# Designing a minibinder for the outer-membrane lipoprotein carrier protein

The target is the outer-membrane lipoprotein carrier protein from Pseudomonadota.

Target sequence: MRKLLVLFLAFAAGVAHAGAREQMDVFSNGVQGLAASFEQRVYDADGTLKETSSGTVQLQAPRQFRWEYVKPYPQLIVADGDHIWIYDPDMEQVTVRQQSLEEQNSPLAMLIDIGQMERQFKVTEGGQGQGLAWLELVPRKPDEAPFDRARLGFGPAGLARMEMFDGLGQRTVMGFSSWKRNPAFAAGTFTFVKPEGVDQIGEVAESAQVIPLRD

Starting binder: SEEEEEERRRVHFEIYEKLTKIREELLRRYEESGGRSEELERAFEELGEELRRVLEKAEEKKLISQAIFNFILYEFLAIRREVRRLEEERRRR

The predicted pose of the binder on its target:
Amino acid sequence: MRKLLVLFLAFAAGVAHAGAREQMDVFSNGVQGLAASFEQRVYDADGTLKETSSGTVQLQAPRQFRWEYVKPYPQLIVADGDHIWIYDPDMEQVTVRQQSLEEQNSPLAMLIDIGQMERQFKVTEGGQGQGLAWLELVPRKPDEAPFDRARLGFGPAGLARMEMFDGLGQRTVMGFSSWKRNPAFAAGTFTFVKPEGVDQIGEVAESAQVIPLRD
Amino acid sequence: SEEEEEERRRVHFEIYEKLTKIREELLRRYEESGGRSEELERAFEELGEELRRVLEKAEEKKLISQAIFNFILYEFLAIRREVRRLEEERRRR
């Protein structure tokens, strides 16, 4: 086998691929909203597959998202900009809490707010692998993040894969497909309306604040 | 089955009750410590480890999903961020 052929393929691949940060910038540039399908796999510390799930994700700047797990069980997480609703229809139960400006539930949500990503994470090039260009994300405040590190893998169609590594050695791997940039979202996509008969845990805060900043 | 669903509901309520107690205890220790970060960081570690053990046991028995596990952990981290903001505001005075 000729070493020149291998070197030629390596050169072509390296020259054709922008760094992962540039690909992230291209993917997120001018984006006010994103939608995709996902498949999620969770591996334990021994590398054994614990869980597989799939669903859809929809994101809208500045801080709205709808994260819908469809298989194997339905679960819905909606952030409407003021509150986060975590709904489990099989349990007929919803949890609600206030959404803070600095709260991040995953690295994916930060794609619609890149400045927030760089404030919360040290972002570095992770090189090429598995046909993807990788960014490495390490929390600047490790004890305020839900993971020890994450990786974002970019391909020709945009963000293809996201991996999150927690402090217990567990690894969550998400694969994305069918990206839509700046889709037309239906009215109510980012609003949770509690179904009848569903138990609510937590309270909706009033919009008026009792602690004035200037009086 | 109906029995399995009822057990899952019970576990979810128990976890959220524990998260509520953790929040109350952290705020109580914040008040008592005068906002000193060393004591608060020890409290976060102790209560966080206790919460993690409960969540891991529930997940191993498939009584909660990874999605629920993650959002409960995010709730605990949000409490940590809230207390640290209060501590920072106190130091600026």

All structures and changes in binding described here are computed, not measured.

## Helix 3 and its neighbours

Q: The starting binder has no reliable pose, so its contacts are unknown. What does Ala67→Glu in its helix 3 do?

A: Predicted binding is about the same, and the start remains the incumbent, the best design so far. The added charge leaves the pose unresolved.

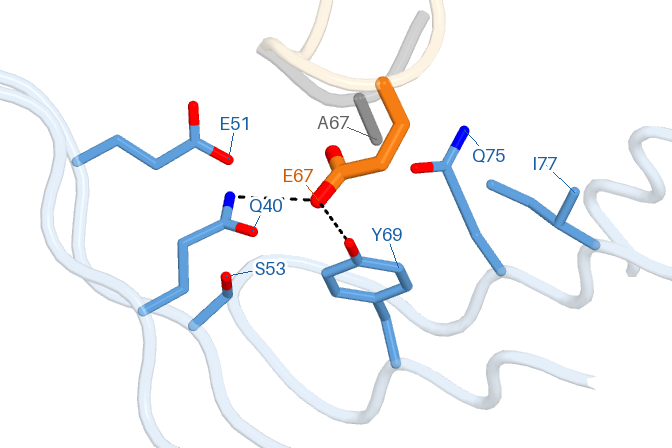
Ala67→Glu near target Glu51, Tyr69 and Gln75, with the old side chain gray, the new one orange and target residues blue. Only one of the repeated predictions is pictured each time, with dashes for its possible hydrogen bonds; only those that persist from model to model count as bonds in the text.

Q: What about Glu41→Phe/Arg80→Pro, in helices 2 and 3, again without known contacts?

A: This design underperforms in silico and is dropped. No dependable pose explains why, although proline tends to disrupt a helix.

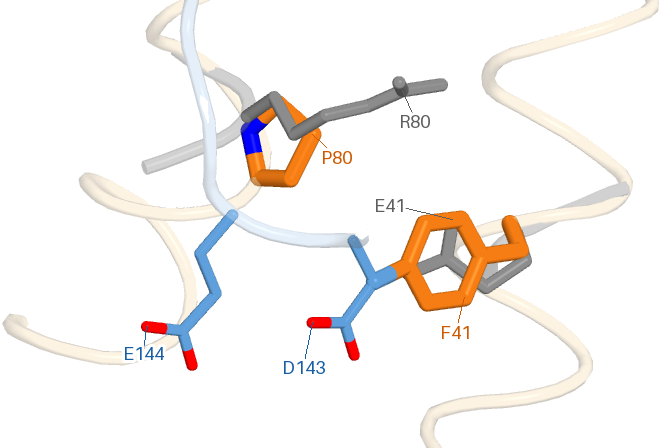
Glu41→Phe/Arg80→Pro near target Asp143 and Glu144, with the old binder laid onto the new pose.

Q: Glu75→Phe replaces a helix 3 acid, its partners unknown, with an aromatic ring. How does it fare?

A: Predicted binding is weaker, so Glu75 stays. The ring may be too bulky here, but the pose is too uncertain to tell.

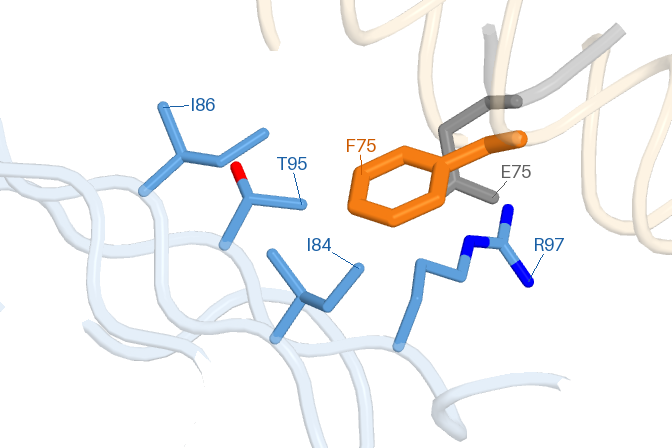
Glu75→Phe near target Ile84, Ile86, Thr95 and Arg97.

Q: Glu5→Arg/Leu73→Ala reverses a charge in helix 1 and trims helix 3, both at positions without established contacts. What follows?

A: The pair outperforms the start in silico and becomes the incumbent. A credible pose appears, with Arg5 against target Asp90 and Met91, while Ala73 makes no lasting target contact. Removing an acid beside Asp90 may relieve repulsion, but neither swap is tested alone.

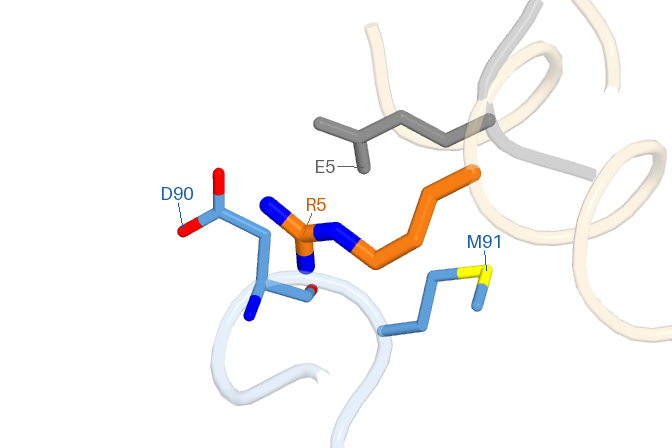
Glu5→Arg beside target Asp90 and Met91.

Q: Binder Leu86, late in helix 3, rests against target Leu213. What does Leu86→Glu do?

A: The swap is predicted to be harmful, and leucine is kept. The pose becomes uncertain, plausibly because a carboxylate is a poor partner for a nonpolar side chain.

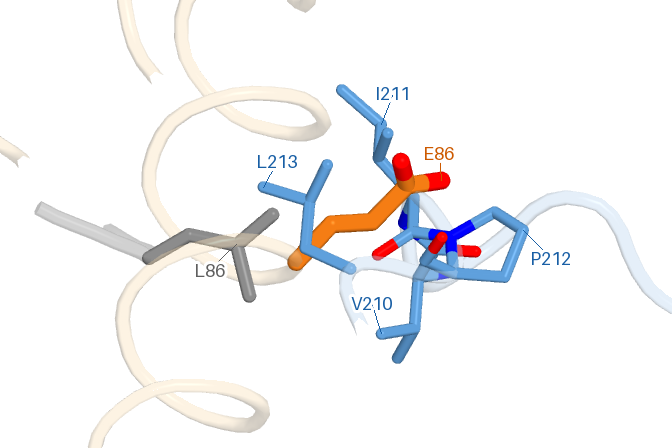
Leu86→Glu, laid onto the earlier pose, near target Ile211, Pro212 and Leu213.

Q: Binder Phe71 lies against target Ile86, Thr95 and Arg97. What happens when it changes along with the Leu213 contact, in Phe71→Tyr/Leu86→Glu?

A: Predicted binding is weaker than the incumbent's, and neither swap is kept. The pose is again unreliable. Glu86 does this by itself, so the result says little about tyrosine.

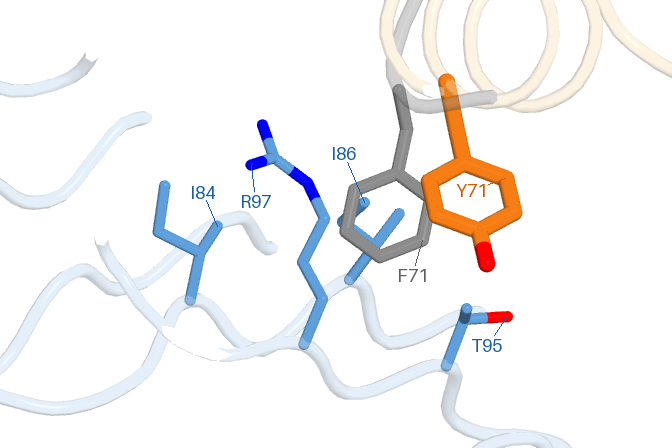
Phe71→Tyr among target Ile84, Ile86, Thr95 and Arg97.

## Helix 1 and the charged edges

Q: Binder Arg9 touches target Met91 and hydrogen-bonds to its backbone, while binder Tyr16 covers target Ile201 and Gly202. How does Arg9→Thr/Tyr16→Leu compare?

A: It underperforms the incumbent in silico by a wide margin and is discarded. No clear pose remains. The shorter side chains may fail to reach their partners, though their effects cannot be separated.

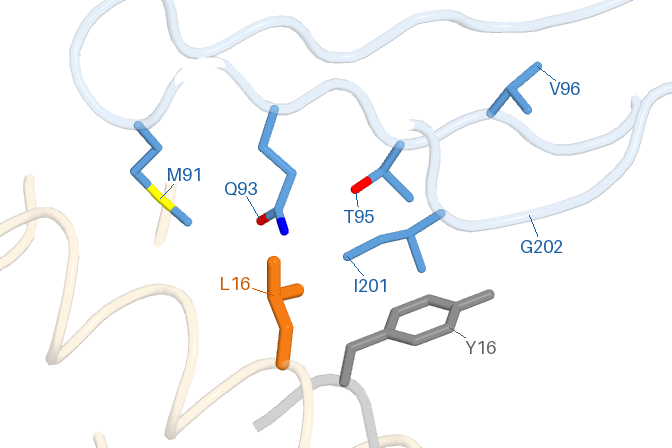
Tyr16→Leu near target Thr95, Val96, Ile201 and Gly202.

Q: Binder Glu59 forms a salt bridge with target Lys50, close to the like charge of target Glu51. What comes of Arg9→Glu/Glu59→Asp, which also alters the Met91 contact?

A: The pair is predicted to be harmless but offers no gain, so the incumbent stays. Glu9 still touches Met91 without the hydrogen bond, and Asp59 keeps the bridge. The pose shifts, adding contacts that may compensate, including a bridge from binder Arg84 to target Glu144. This tolerance hints that losing Tyr16 matters more in the previous design.

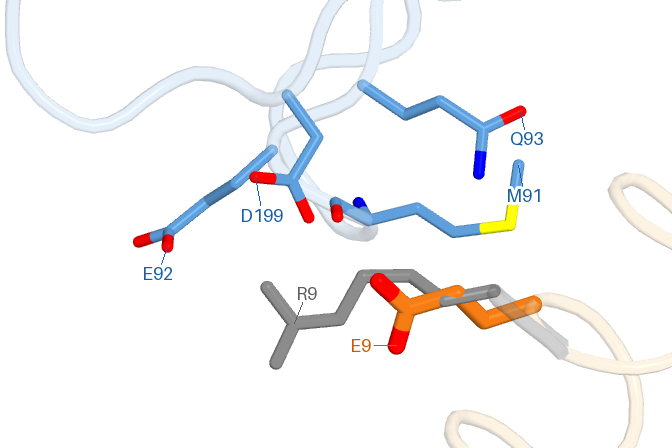
Arg9→Glu near target Met91, Glu92, Gln93 and Asp199.

Q: Binder Glu82 has no consistent partner on the target. Does Glu82→Lys matter?

A: Predicted binding is weaker, and the swap is dropped. The pose loses its definition, which the contacts do not explain.

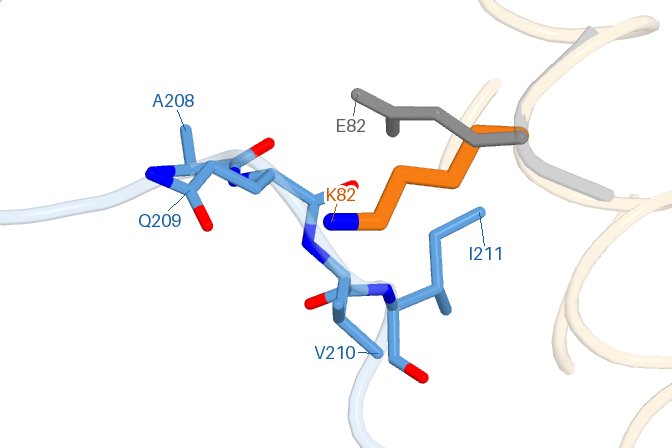
Glu82→Lys, laid onto the earlier pose, near target Gln209, Val210 and Ile211.

Q: Binder Arg5 meets target Asp90 and Met91, and binder Phe13 leans on target Ile201. What does Arg5→Pro/Phe13→Arg do?

A: Predicted binding is stronger, and both swaps carry forward. Pro5 only grazes the old partners, while Arg13 keeps the Ile201 contact and forms a salt bridge with target Asp199. Binder Arg9 gains a backbone hydrogen bond to target Gln93, and binder Arg84 pairs with target Glu144. Arginine may suit a nonpolar spot bordered by an acid, but the credit belongs to the pair.

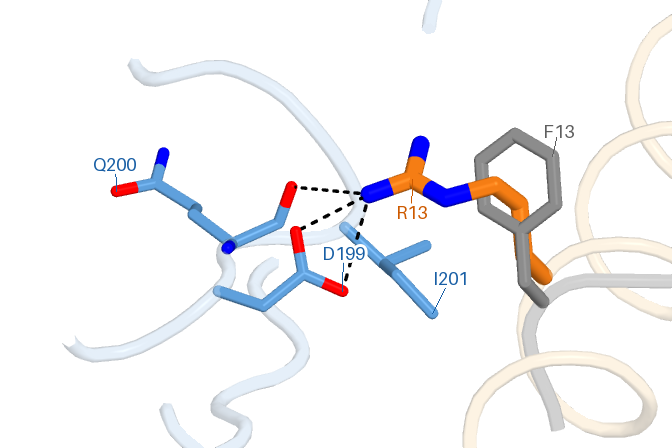
Phe13→Arg beside target Asp199, Gln200 and Ile201.

Q: Binder Arg81 contacts target Glu102 and Glu144, hydrogen-bonding to the latter's backbone, and binder Arg84 bridges to target Asp143 and Glu144. What about Arg81→Tyr/Arg84→His?

A: Predicted binding is far weaker, so both arginines stay. The model can no longer place the binder reliably, probably because this acidic patch favors long, positively charged side chains.

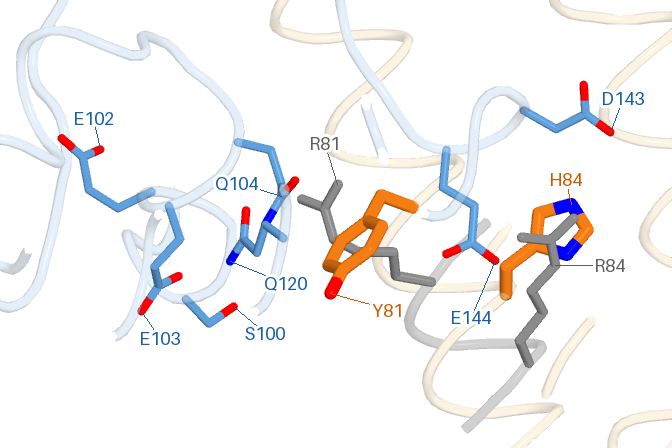
Arg81→Tyr/Arg84→His near target Glu102, Asp143 and Glu144.

## The face of the target's sheet

Q: Binder Ile68, early in helix 3, touches target Ile86. What is the effect of Ile68→Tyr?

A: This design outperforms the incumbent in silico by a large margin and replaces it. Tyr68 spans target Ile86 and Thr95. Binder Tyr16 also reaches Thr95, and binder Phe71 gains a backbone hydrogen bond to target Arg97, though binder His12 loses its bond to target Gln93. The broad ring likely seats the binder better across neighbouring strands.

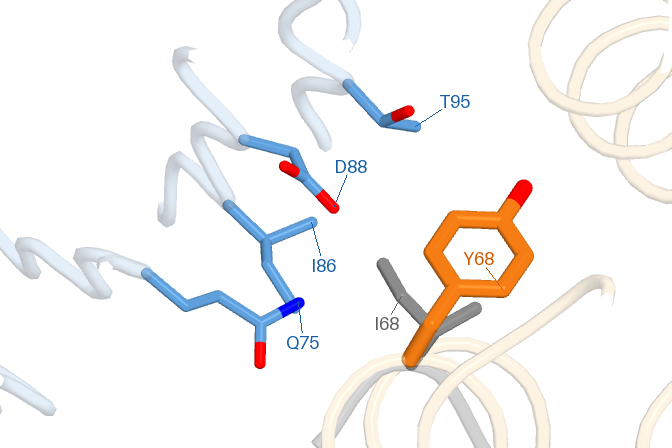
Ile68→Tyr among target Gln75, Ile86, Asp88 and Thr95.

Q: Binder Arg8 bridges to target Asp88 and lies along target Met91. What if it changes together with the ring on Ile86 and Thr95, in Arg8→Tyr/Tyr68→Gln?

A: The pair is predicted to be very harmful and is set aside. Tyr8 still touches Met91 and hydrogen-bonds to Asp88, but Gln68 merely brushes target Gln75 and Asp88. The pose moves, and binder Arg9, Tyr16 and Phe71 lose contacts. Given the previous design, the missing ring at 68 is the likelier cause.

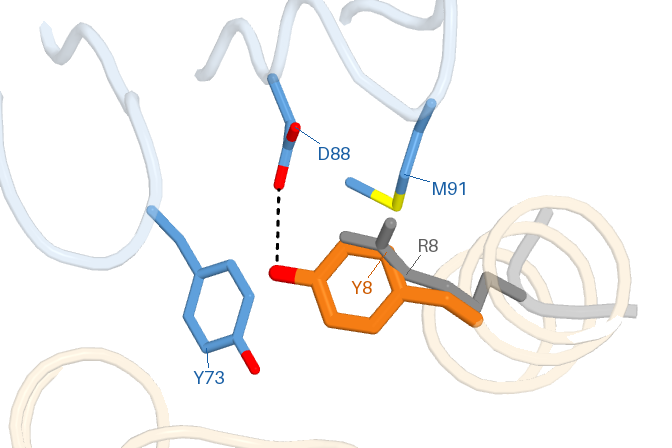
Arg8→Tyr near target Tyr73, Asp88 and Met91.

Q: Binder Phe71 now sits against target Ile84, Ile86, Thr95, Val96 and Arg97. How does Phe71→Met fare?

A: It underperforms in silico, and phenylalanine stays. Methionine misses Ile84 and Val96, the backbone bond to Arg97 disappears, and binder Tyr68 leaves Ile86. A flexible chain seems to cover this surface less well than a flat ring.

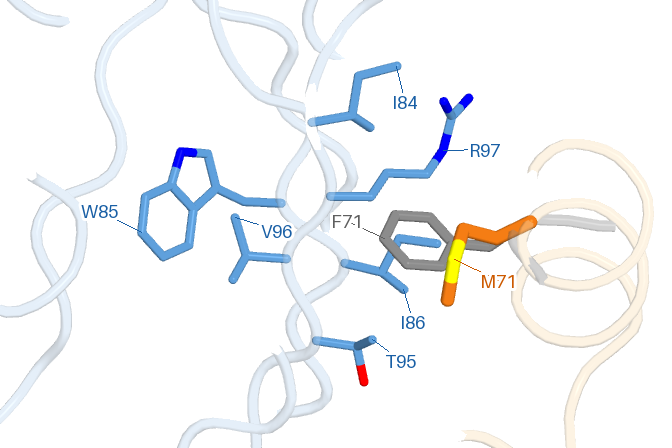
Phe71→Met among target Ile84, Ile86, Thr95, Val96 and Arg97.

Q: And Phe71→Val, which offers the same patch a branched side chain?

A: Predicted binding is much weaker than the incumbent's, so valine is rejected. It reaches only target Ile86 and Arg97, and binder Tyr68 again leaves Ile86. Nonpolar character apparently needs size to go with it.

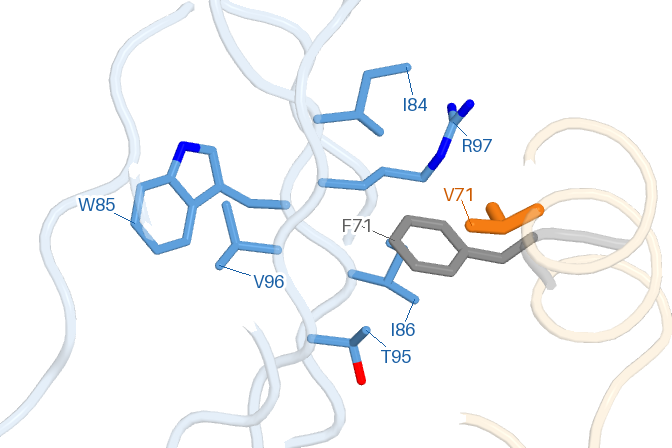
Phe71→Val among target Ile84, Ile86, Thr95, Val96 and Arg97.

Q: Arg8→Ile puts a nonpolar residue where the binder meets target Asp88 and Met91. What happens?

A: Predicted binding is essentially unchanged, and the incumbent keeps Arg8. Ile8 holds on to Met91 without the Asp88 salt bridge, while other contacts rearrange. That bridge appears dispensable.

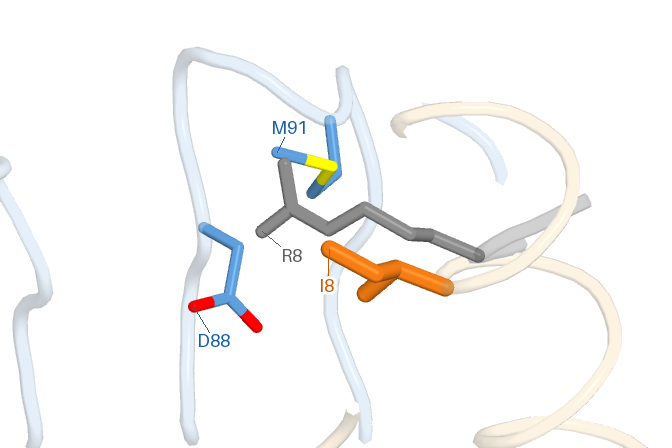
Arg8→Ile beside target Asp88 and Met91.

Q: Binder Glu75 lies against target Arg97 and forms a salt bridge with it. What does Glu75→Gly do?

A: The swap is predicted to be helpful and joins the incumbent. Gly75 hardly reaches Arg97, while binder Arg85 gains a bridge to target Glu102. Binder Arg9 loses its backbone bond to target Gln93, and binder Leu77 leaves target Ala145. Less bulk may let helix 3 settle differently, which would also fit the weaker prediction for phenylalanine here.

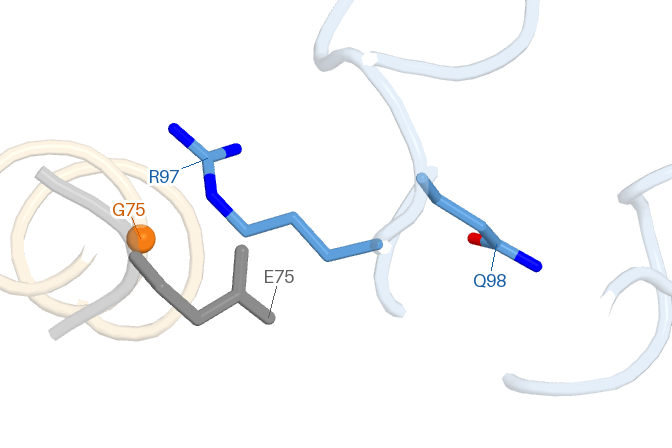
Glu75→Gly near target Arg97 and Gln98.

Q: Phe71→Tyr, now alone, adds a hydroxyl to the binder ring that covers target Ile84, Ile86 and Thr95 through Arg97. What is the result?

A: It is predicted to be harmless, with no clear gain, so Phe71 stays. Tyrosine keeps most of the packing and hydrogen-bonds to the backbones of target Ile84, Thr95 and Arg97. Those bonds may only repay the cost of taking the hydroxyl out of water.

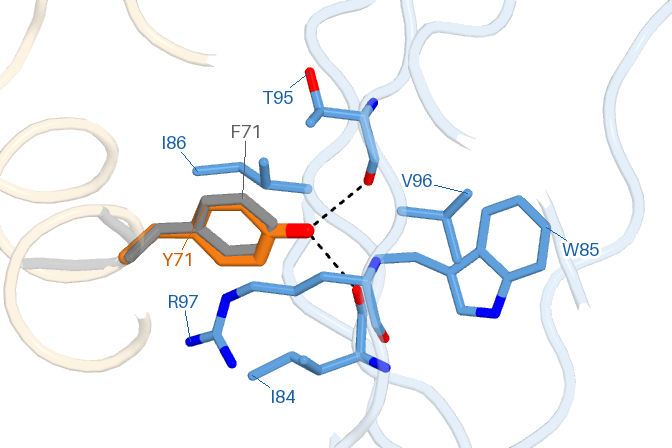
Phe71→Tyr among target Ile84, Ile86, Thr95, Val96 and Arg97.

## The whole interface

The best design carries Glu5→Pro/Phe13→Arg/Ile68→Tyr/Leu73→Ala/Glu75→Gly. It far outperforms the start in silico and has a confidently modelled interface.

Final binder: SEEEPEERRRVHREIYEKLTKIREELLRRYEESGGRSEELERAFEELGEELRRVLEKAEEKKLISQAYFNFIAYGFLAIRREVRRLEEERRRR

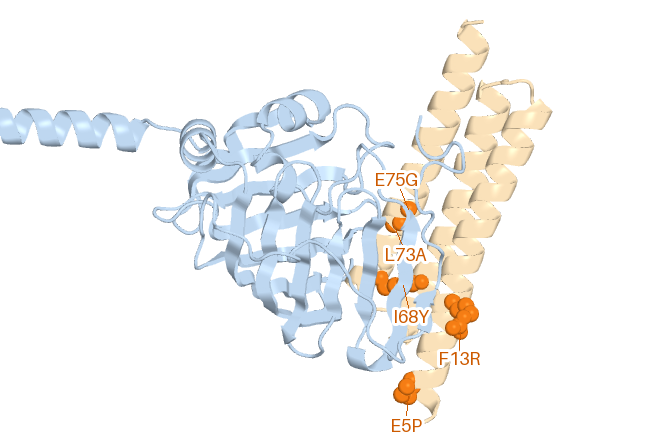
The final complex, with the target pale blue, the binder pale orange and side chains that differ from the start as orange spheres.

The predictions favor aromatic rings against the target's strands around Ile86 and Thr95: tyrosine at binder position 68, and phenylalanine or tyrosine at 71, where methionine and especially valine fall short. At nearby position 75 they prefer glycine, even at the cost of a salt bridge.

Around this centre, they favor keeping binder Tyr16 and Arg13 against target Ile201, and arginines at 81 and 84 facing the acidic patch of target Glu102, Asp143 and Glu144, although this evidence comes from paired swaps. Binder positions 8 and 9 can accept quite different side chains that still touch target Met91.

The predictions argue against phenylalanine at binder position 75, lysine at 82 and glutamate in place of Leu86. Proline within helix 3 is also suspect, though it is never tested alone.